# Minibinder mutations against Rps11

The target is Rps11 from unclassified Apicomplexa.

Target sequence: MNIHITPINLVIKFNNKNIFITIVNTVLNKVLGVYSCGSCGFKGRRKNSPFAASQLAKKVALKLLSAGYFYCNISFNGISSHRYIILNTLIKTSLKDKNLTLVSIKDTTSVPFNGCRPSKRKSR

Starting design: PRELVYEFPGPFSAEEQSRIARPFVEFLDFVERNPGRSPEELQRILQREFDEVAEELILEQELENNQ

Folding the sequences together gives this model.
Amino acid sequence: MNIHITPINLVIKFNNKNIFITIVNTVLNKVLGVYSCGSCGFKGRRKNSPFAASQLAKKVALKLLSAGYFYCNISFNGISSHRYIILNTLIKTSLKDKNLTLVSIKDTTSVPFNGCRPSKRKSR
Amino acid sequence: PRELVYEFPGPFSAEEQSRIARPFVEFLDFVERNPGRSPEELQRILQREFDEVAEELILEQELENNQ
């Protein structure tokens, strides 16, 4: 039985088009995985739909539970109407009668204060 | 950077955790509608509201244990 007692960090990031959940090991400060609505097969505007958010959260919860991670810290970054759907889905998803236990919830949204925005960078 | 944190005082069941999740999101909505409050003030409000919810959950657990 592989049970991890150290909480895993879930970083949930929102933008206008997509939702990302990054799984981070707190001891190693190492990313264990990155999941998005695109990785769940959603495309276009549907990547930011309530259904896509719930499916992404369910996939992540099942991955954690199957790997023996039962404790997690949640971190929200970004503005979205889907925060509750993601939280509730993470909490309610079970595998073999096991559920995730939340250790903490936090918000780290970097909200621009009247015109302070990151510069556009050339990419792709 | 603005950081708001709530640490759970103990393990809660999935149903109990759901009762915390909704007020937490409602608080974030409040923060978005009320720019200009200091991070320290926001953290105090967050802690007070969630401690009240957590106290209710602990009391309910105690009542169940007394049956």

All structures and binding effects described here are computed, and only experiments could confirm them.

## 1. R2K and F8Y

With R2K and F8Y, the binder scores below the starting design, which remains the incumbent. Binder Arg2 grazes target Asp107, Thr108 and Thr109, whereas lysine reaches only Asp107. Tyr8 keeps Phe8's backbone hydrogen bond to target Val103 and its packing against Leu102, Val103 and Ile105, but loses Ser104. A hydroxyl may suit this largely nonpolar patch poorly, although either mutation could be responsible.

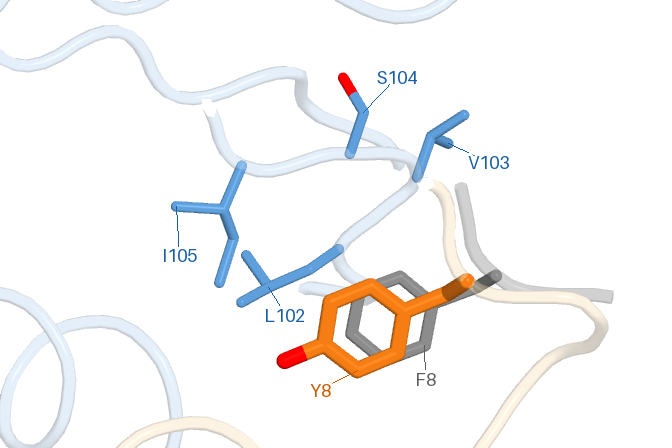
F8Y beside target Leu102, Val103, Ser104 and Ile105, with the old side chain in gray, the new one in orange and target residues in blue. The close-ups each come from a single predicted structure, whose polar contacts are dashed; a bond that most other predictions lack is treated as absent in the text.

## 2. F24L

F24L is predicted to bind far more weakly and is discarded. Phe24, in the binder's first helix, rests against target Ile105 and Lys106, while the leucine variant cannot be placed reliably on the target. Leucine is also hydrophobic, so the ring's size or flat shape probably matters.

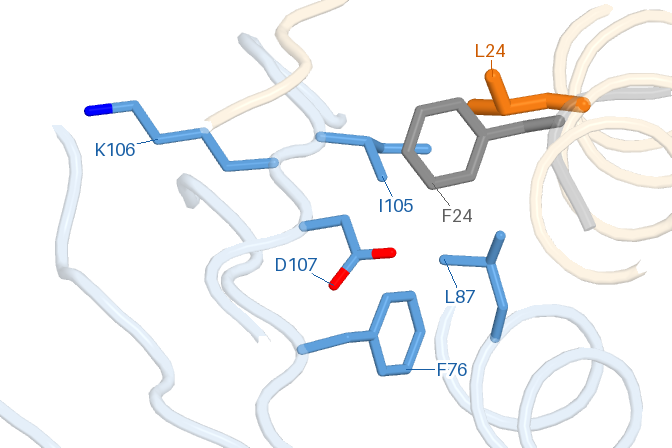
F24L with target Phe76, Leu87, Ile105, Lys106 and Asp107.

## 3. V5Q and L28I

V5Q and L28I together score about level with the incumbent and are not kept. Gln5, on the binder's strand, lies against target Lys106 as valine does, and Ile28 preserves leucine's contacts with target Arg83 and Asp107. Binder Glu3 gains a salt bridge to Lys106, while binder Glu32 leaves target Ile79 and sits near the similarly charged Asp107. These shifts may offset one another.

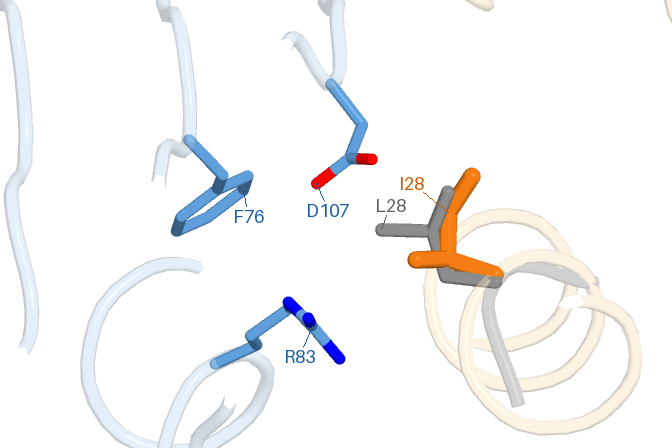
L28I with target Phe76, Arg83 and Asp107.

## 4. S18L

S18L leaves the modelled interaction essentially unchanged, so serine stays. Binder Ser18 hydrogen-bonds to Asn88 on a target helix, and leucine trades that bond for packing against Tyr84, Asn88, Ile91 and Lys92. The Glu3 salt bridge appears again, but binder Ala14 loses target Ile91, and binder Gln17 loses its hydrogen bond to the backbone of target Leu100. The extra bulk seems to cost neighboring residues some of their fit.

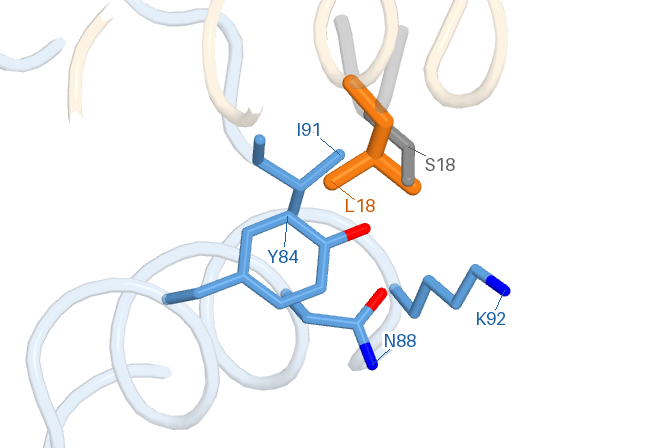
S18L with target Tyr84, Asn88, Ile91 and Lys92.

## 5. E32K

E32K comes out behind in the prediction and is dropped. Binder Glu32 touches target Ile79 and forms a salt bridge with target Arg83. The lysine variant yields no dependable binding arrangement, so its contacts are unknown, but swapping the charge would plausibly turn attraction to Arg83 into repulsion.

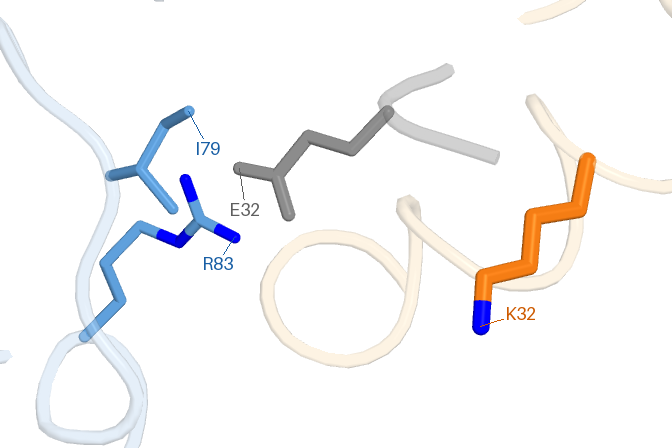
E32K overlaid on the incumbent's pose, with target Ile79 and Arg83.

## 6. Y6F and A14I

The combination of Y6F and A14I scores about the same as the incumbent and is set aside. Binder position 6 keeps its backbone hydrogen bond to target Ile105, which needs no tyrosine hydroxyl. Ile14 extends alanine's contact with target Ile91 to Lys92 and Asn99, while binder Ser18 loses its hydrogen bond to Asn88. Broader contact again brings no net gain.

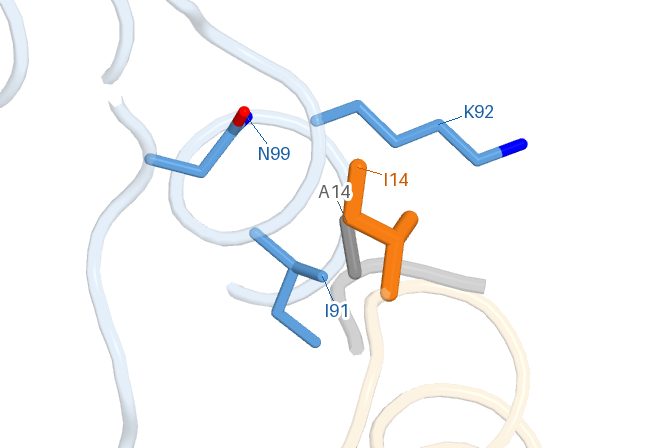
A14I with target Ile91, Lys92 and Asn99.

## 7. Y6W

Y6W is predicted to bind more tightly and becomes the incumbent. Like tyrosine, Trp6 pairs with target Ile105 through its backbone. Binder Glu3 forms a salt bridge to target Lys106, and binder Phe24 loses contact with that lysine. The same bridge appears without benefit in trials 3 and 4, so the contacts do not readily explain the gain. The larger ring may help support the binder's strand.

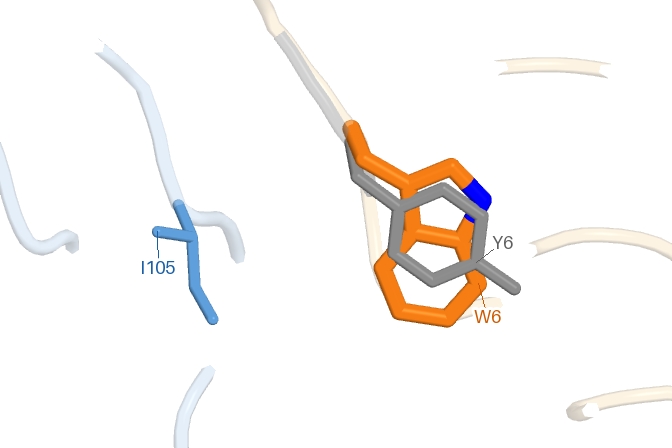
Y6W with target Ile105.

## 8. F24E

With F24E, the modelled interface deteriorates sharply, and the mutation is rejected. The incumbent's Phe24 leans on target Ile105, but the glutamate variant has no trustworthy placement. A charged group that favors water is probably a poor substitute for a ring against this nonpolar side chain.

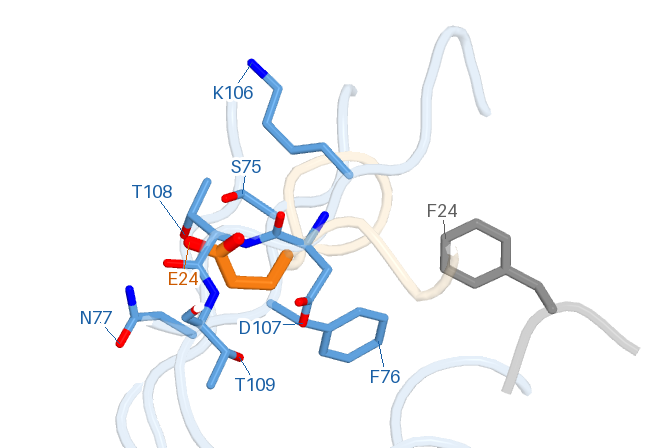
F24E overlaid on the incumbent's pose, with target Phe76, Lys106, Asp107 and nearby residues.

## 9. E7M

E7M scores far below the incumbent, which stands. Glu7, on the binder's strand, only brushes target Val103 and Ser104. Methionine settles against Ser104, and binder Phe24 regains target Lys106. These modest changes do not account for so large a decline.

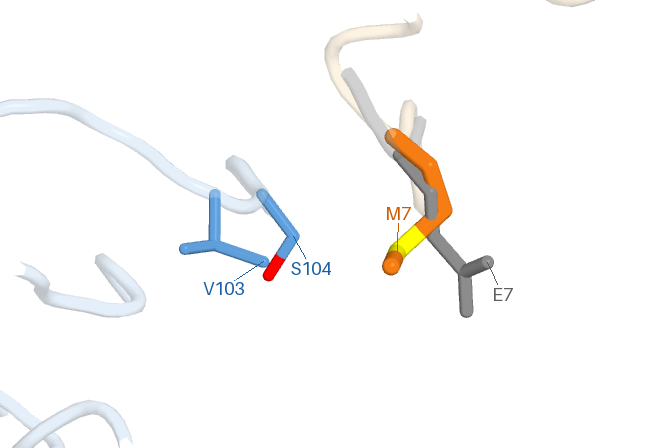
E7M with target Val103 and Ser104.

## 10. F8V and S18L

The modelled interaction gets weaker with F8V and S18L, and neither is retained. Binder Val8 keeps the backbone bond to target Val103 and packs against Leu102 and Val103, but lacks phenylalanine's reach to Ser104 and Ile105. Leu18 turns serine's marginal contacts with target Asn88, Ile91 and Lys92 into closer packing, and binder Phe24 picks up target Phe76. The short valine is a plausible cause, though it is not tested alone.

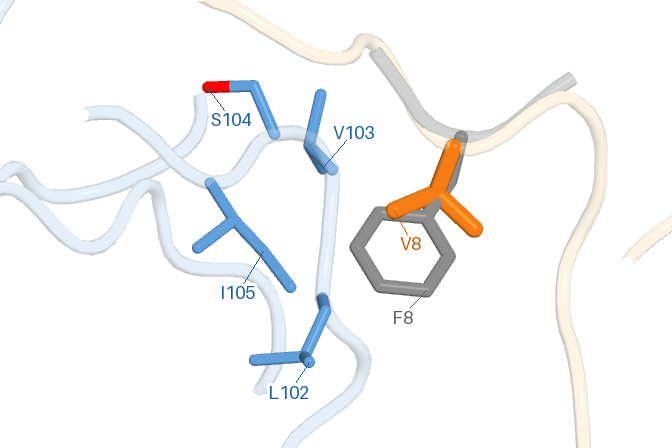
F8V with target Leu102, Val103, Ser104 and Ile105.

## 11. F8L

F8L comes out even in the prediction, and phenylalanine stays. Binder Leu8 maintains the packing from target Leu102 through Ile105 and the backbone bond to Val103, while binder Ala14 moves against target Asn99. Position 8 therefore seems to need nonpolar reach more than an aromatic ring.

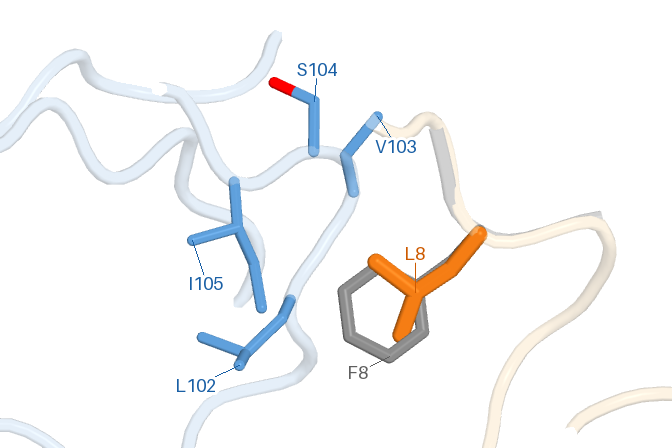
F8L with target Leu102, Val103, Ser104 and Ile105.

## 12. S18L and E32D

Paired, S18L and E32D make little difference to predicted binding, and the incumbent is unchanged. Binder Leu18 covers target Tyr84, Asn88, Ile91 and Lys92, where serine makes at most light contact. Asp32 retains glutamate's contact with target Ile79 and salt bridge to Arg83. Binder Arg2 gains hydrogen bonds to target Thr109, including a backbone pairing, but approaches the positive Arg83, and binder Glu3 leaves target Thr108. Both mutations could be neutral, or their effects could cancel.

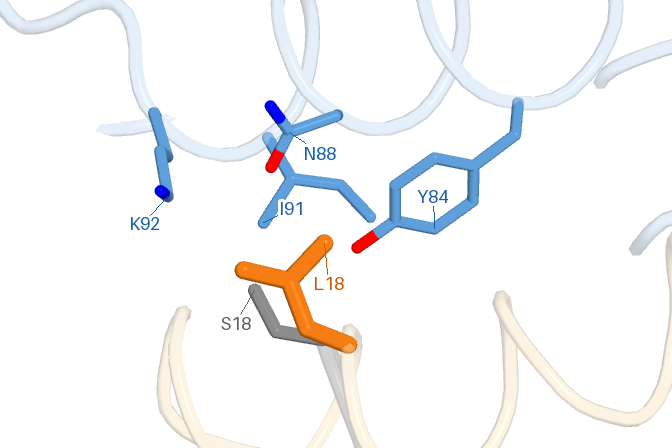
S18L with target Tyr84, Asn88, Ile91 and Lys92.

## 13. A14P

A14P scores on a par with the incumbent and is not adopted. Binder Ala14 only skims target Ile91 and Asn99, while proline sits against Asn99. Proline is often tolerated near the start of a helix, which may explain why it causes no evident harm here.

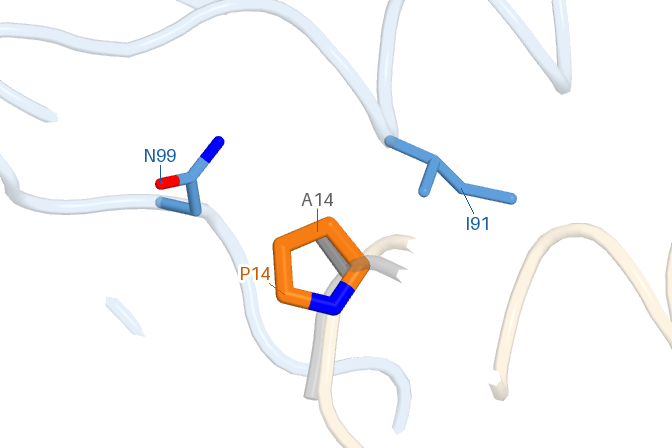
A14P with target Ile91 and Asn99.

## 14. E32D

The modelled interface improves with E32D alone, and this design becomes the incumbent. The shorter acid keeps the contact with target Ile79 and the salt bridge to Arg83. As in trial 12, binder Arg2 hydrogen-bonds to target Thr109 while nearing Arg83, and binder Glu3 loses Thr108. The benefit may come from extending the backbone pairing toward the binder's N-terminus. The comparison also suggests that S18L masks this gain in trial 12.

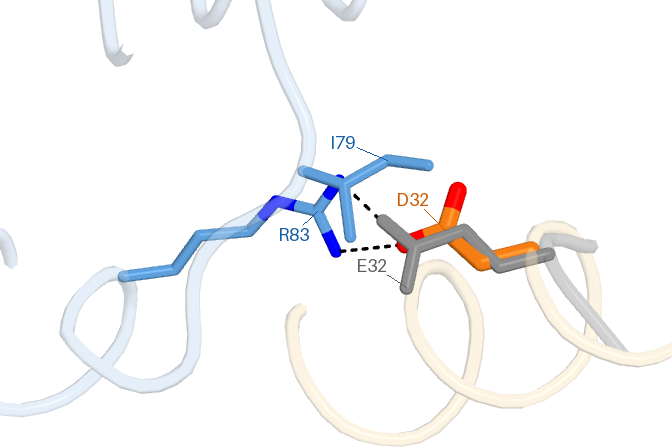
E32D with target Ile79 and Arg83.

## 15. E7N

Predicted binding holds steady with E7N, which is not carried forward. Asparagine, like the binder's glutamate, makes only glancing contact with target Val103 and Ser104. The negative charge thus seems dispensable, and its removal alone is unlikely to explain the methionine result in trial 9.

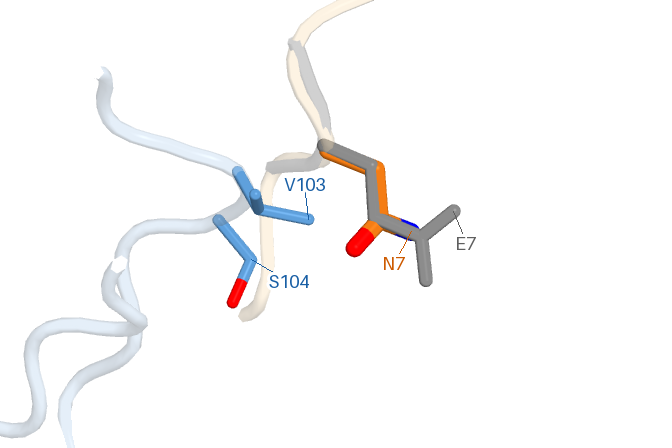
E7N with target Val103 and Ser104.

## 16. E7R and E64R

E7R and E64R together come out ahead in the prediction, and both enter the incumbent. Binder Arg7 stays at the fringe of target Val103 and Ser104. Position 64, in the binder's second helix, has no persistent target contact with either side chain. Direct contacts do not explain the gain, and neither mutation can be credited separately.

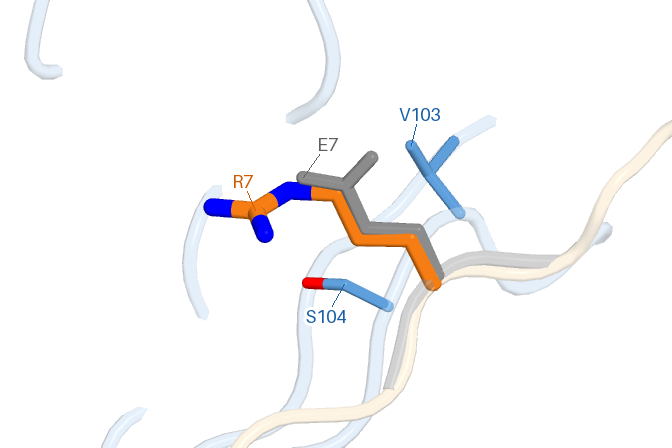
E7R with target Val103 and Ser104.

## 17. F24A

The modelled interaction becomes much weaker with F24A, so Phe24 is retained. Alanine loses the ring's packing against target Ile105 and makes no lasting contact of its own. Binder Phe8 also loses target Ser104, and binder Gln17 no longer packs against target Leu102. A salt bridge from binder Glu3 to Lys106 and a hydrogen bond from binder Ser18 to Tyr84 do not compensate. The ring probably helps seat the surrounding interface.

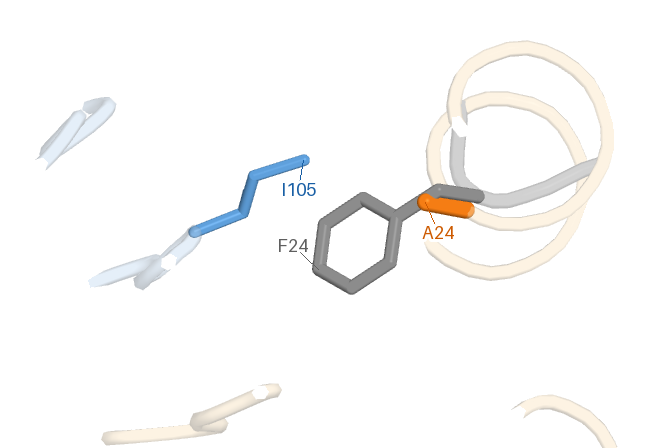
F24A with target Ile105.

## 18. S18L

On the current incumbent, S18L scores below serine and is discarded. Binder Leu18 again exchanges the hydrogen bond to target Asn88 for packing against Tyr84, Asn88, Ile91 and Lys92. The same exchange is neutral in trial 4, so its cost appears to depend on the rest of the binder.

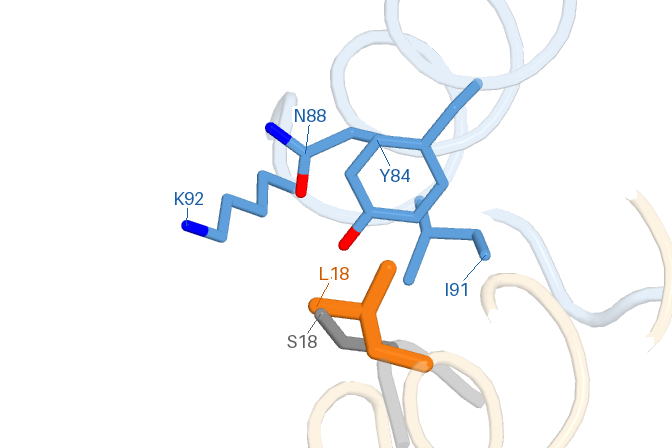
S18L with target Tyr84, Asn88, Ile91 and Lys92.

## The best design and what the predictions favor

The best design carries Y6W, E7R, E32D and E64R. It is predicted to bind far more tightly than the starting design, and its interface is modelled with confidence.

Final design: PRELVWRFPGPFSAEEQSRIARPFVEFLDFVDRNPGRSPEELQRILQREFDEVAEELILEQELRNNQ

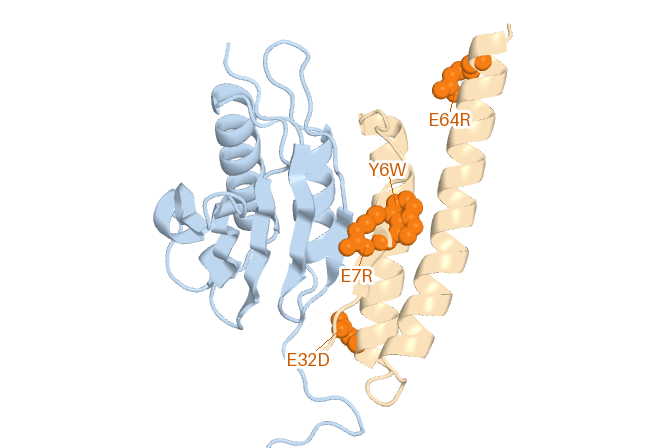
The whole final complex, with the target in pale blue, the binder in pale orange and the side chains that differ from the start as orange spheres.

The predictions favor a binder that pairs along the target's exposed strand, with backbone bonds from binder Arg2, Leu4, Trp6 and Phe8 to target Thr109, Asp107, Ile105 and Val103, respectively. Tryptophan is preferred at position 6. Position 8 suits a sizeable nonpolar side chain, phenylalanine or leucine, while tyrosine and valine appear only in pairs of mutations that score lower.

In the binder's first helix, the clearest preference is for Phe24 against target Ile105. An acid at position 32, preferably aspartate, joins binder Asp29 in pairing with target Arg83. Binder Gln17 hydrogen-bonds to the backbone of target Leu100 and Leu102, and Ala21, Arg22 and Val25 cover target Arg83, Tyr84 and Leu87, although these binder positions are never varied. Small, polar Ser18 suffices opposite target Asn88. Position 7 accepts the polar residues tried, with arginine favored in combination with Arg64.

The predictions argue against leucine, glutamate or alanine at binder position 24, lysine at 32 and methionine at 7. They also give no reason to add bulk at positions 14 or 18, where larger side chains touch more of the target without improving modelled binding.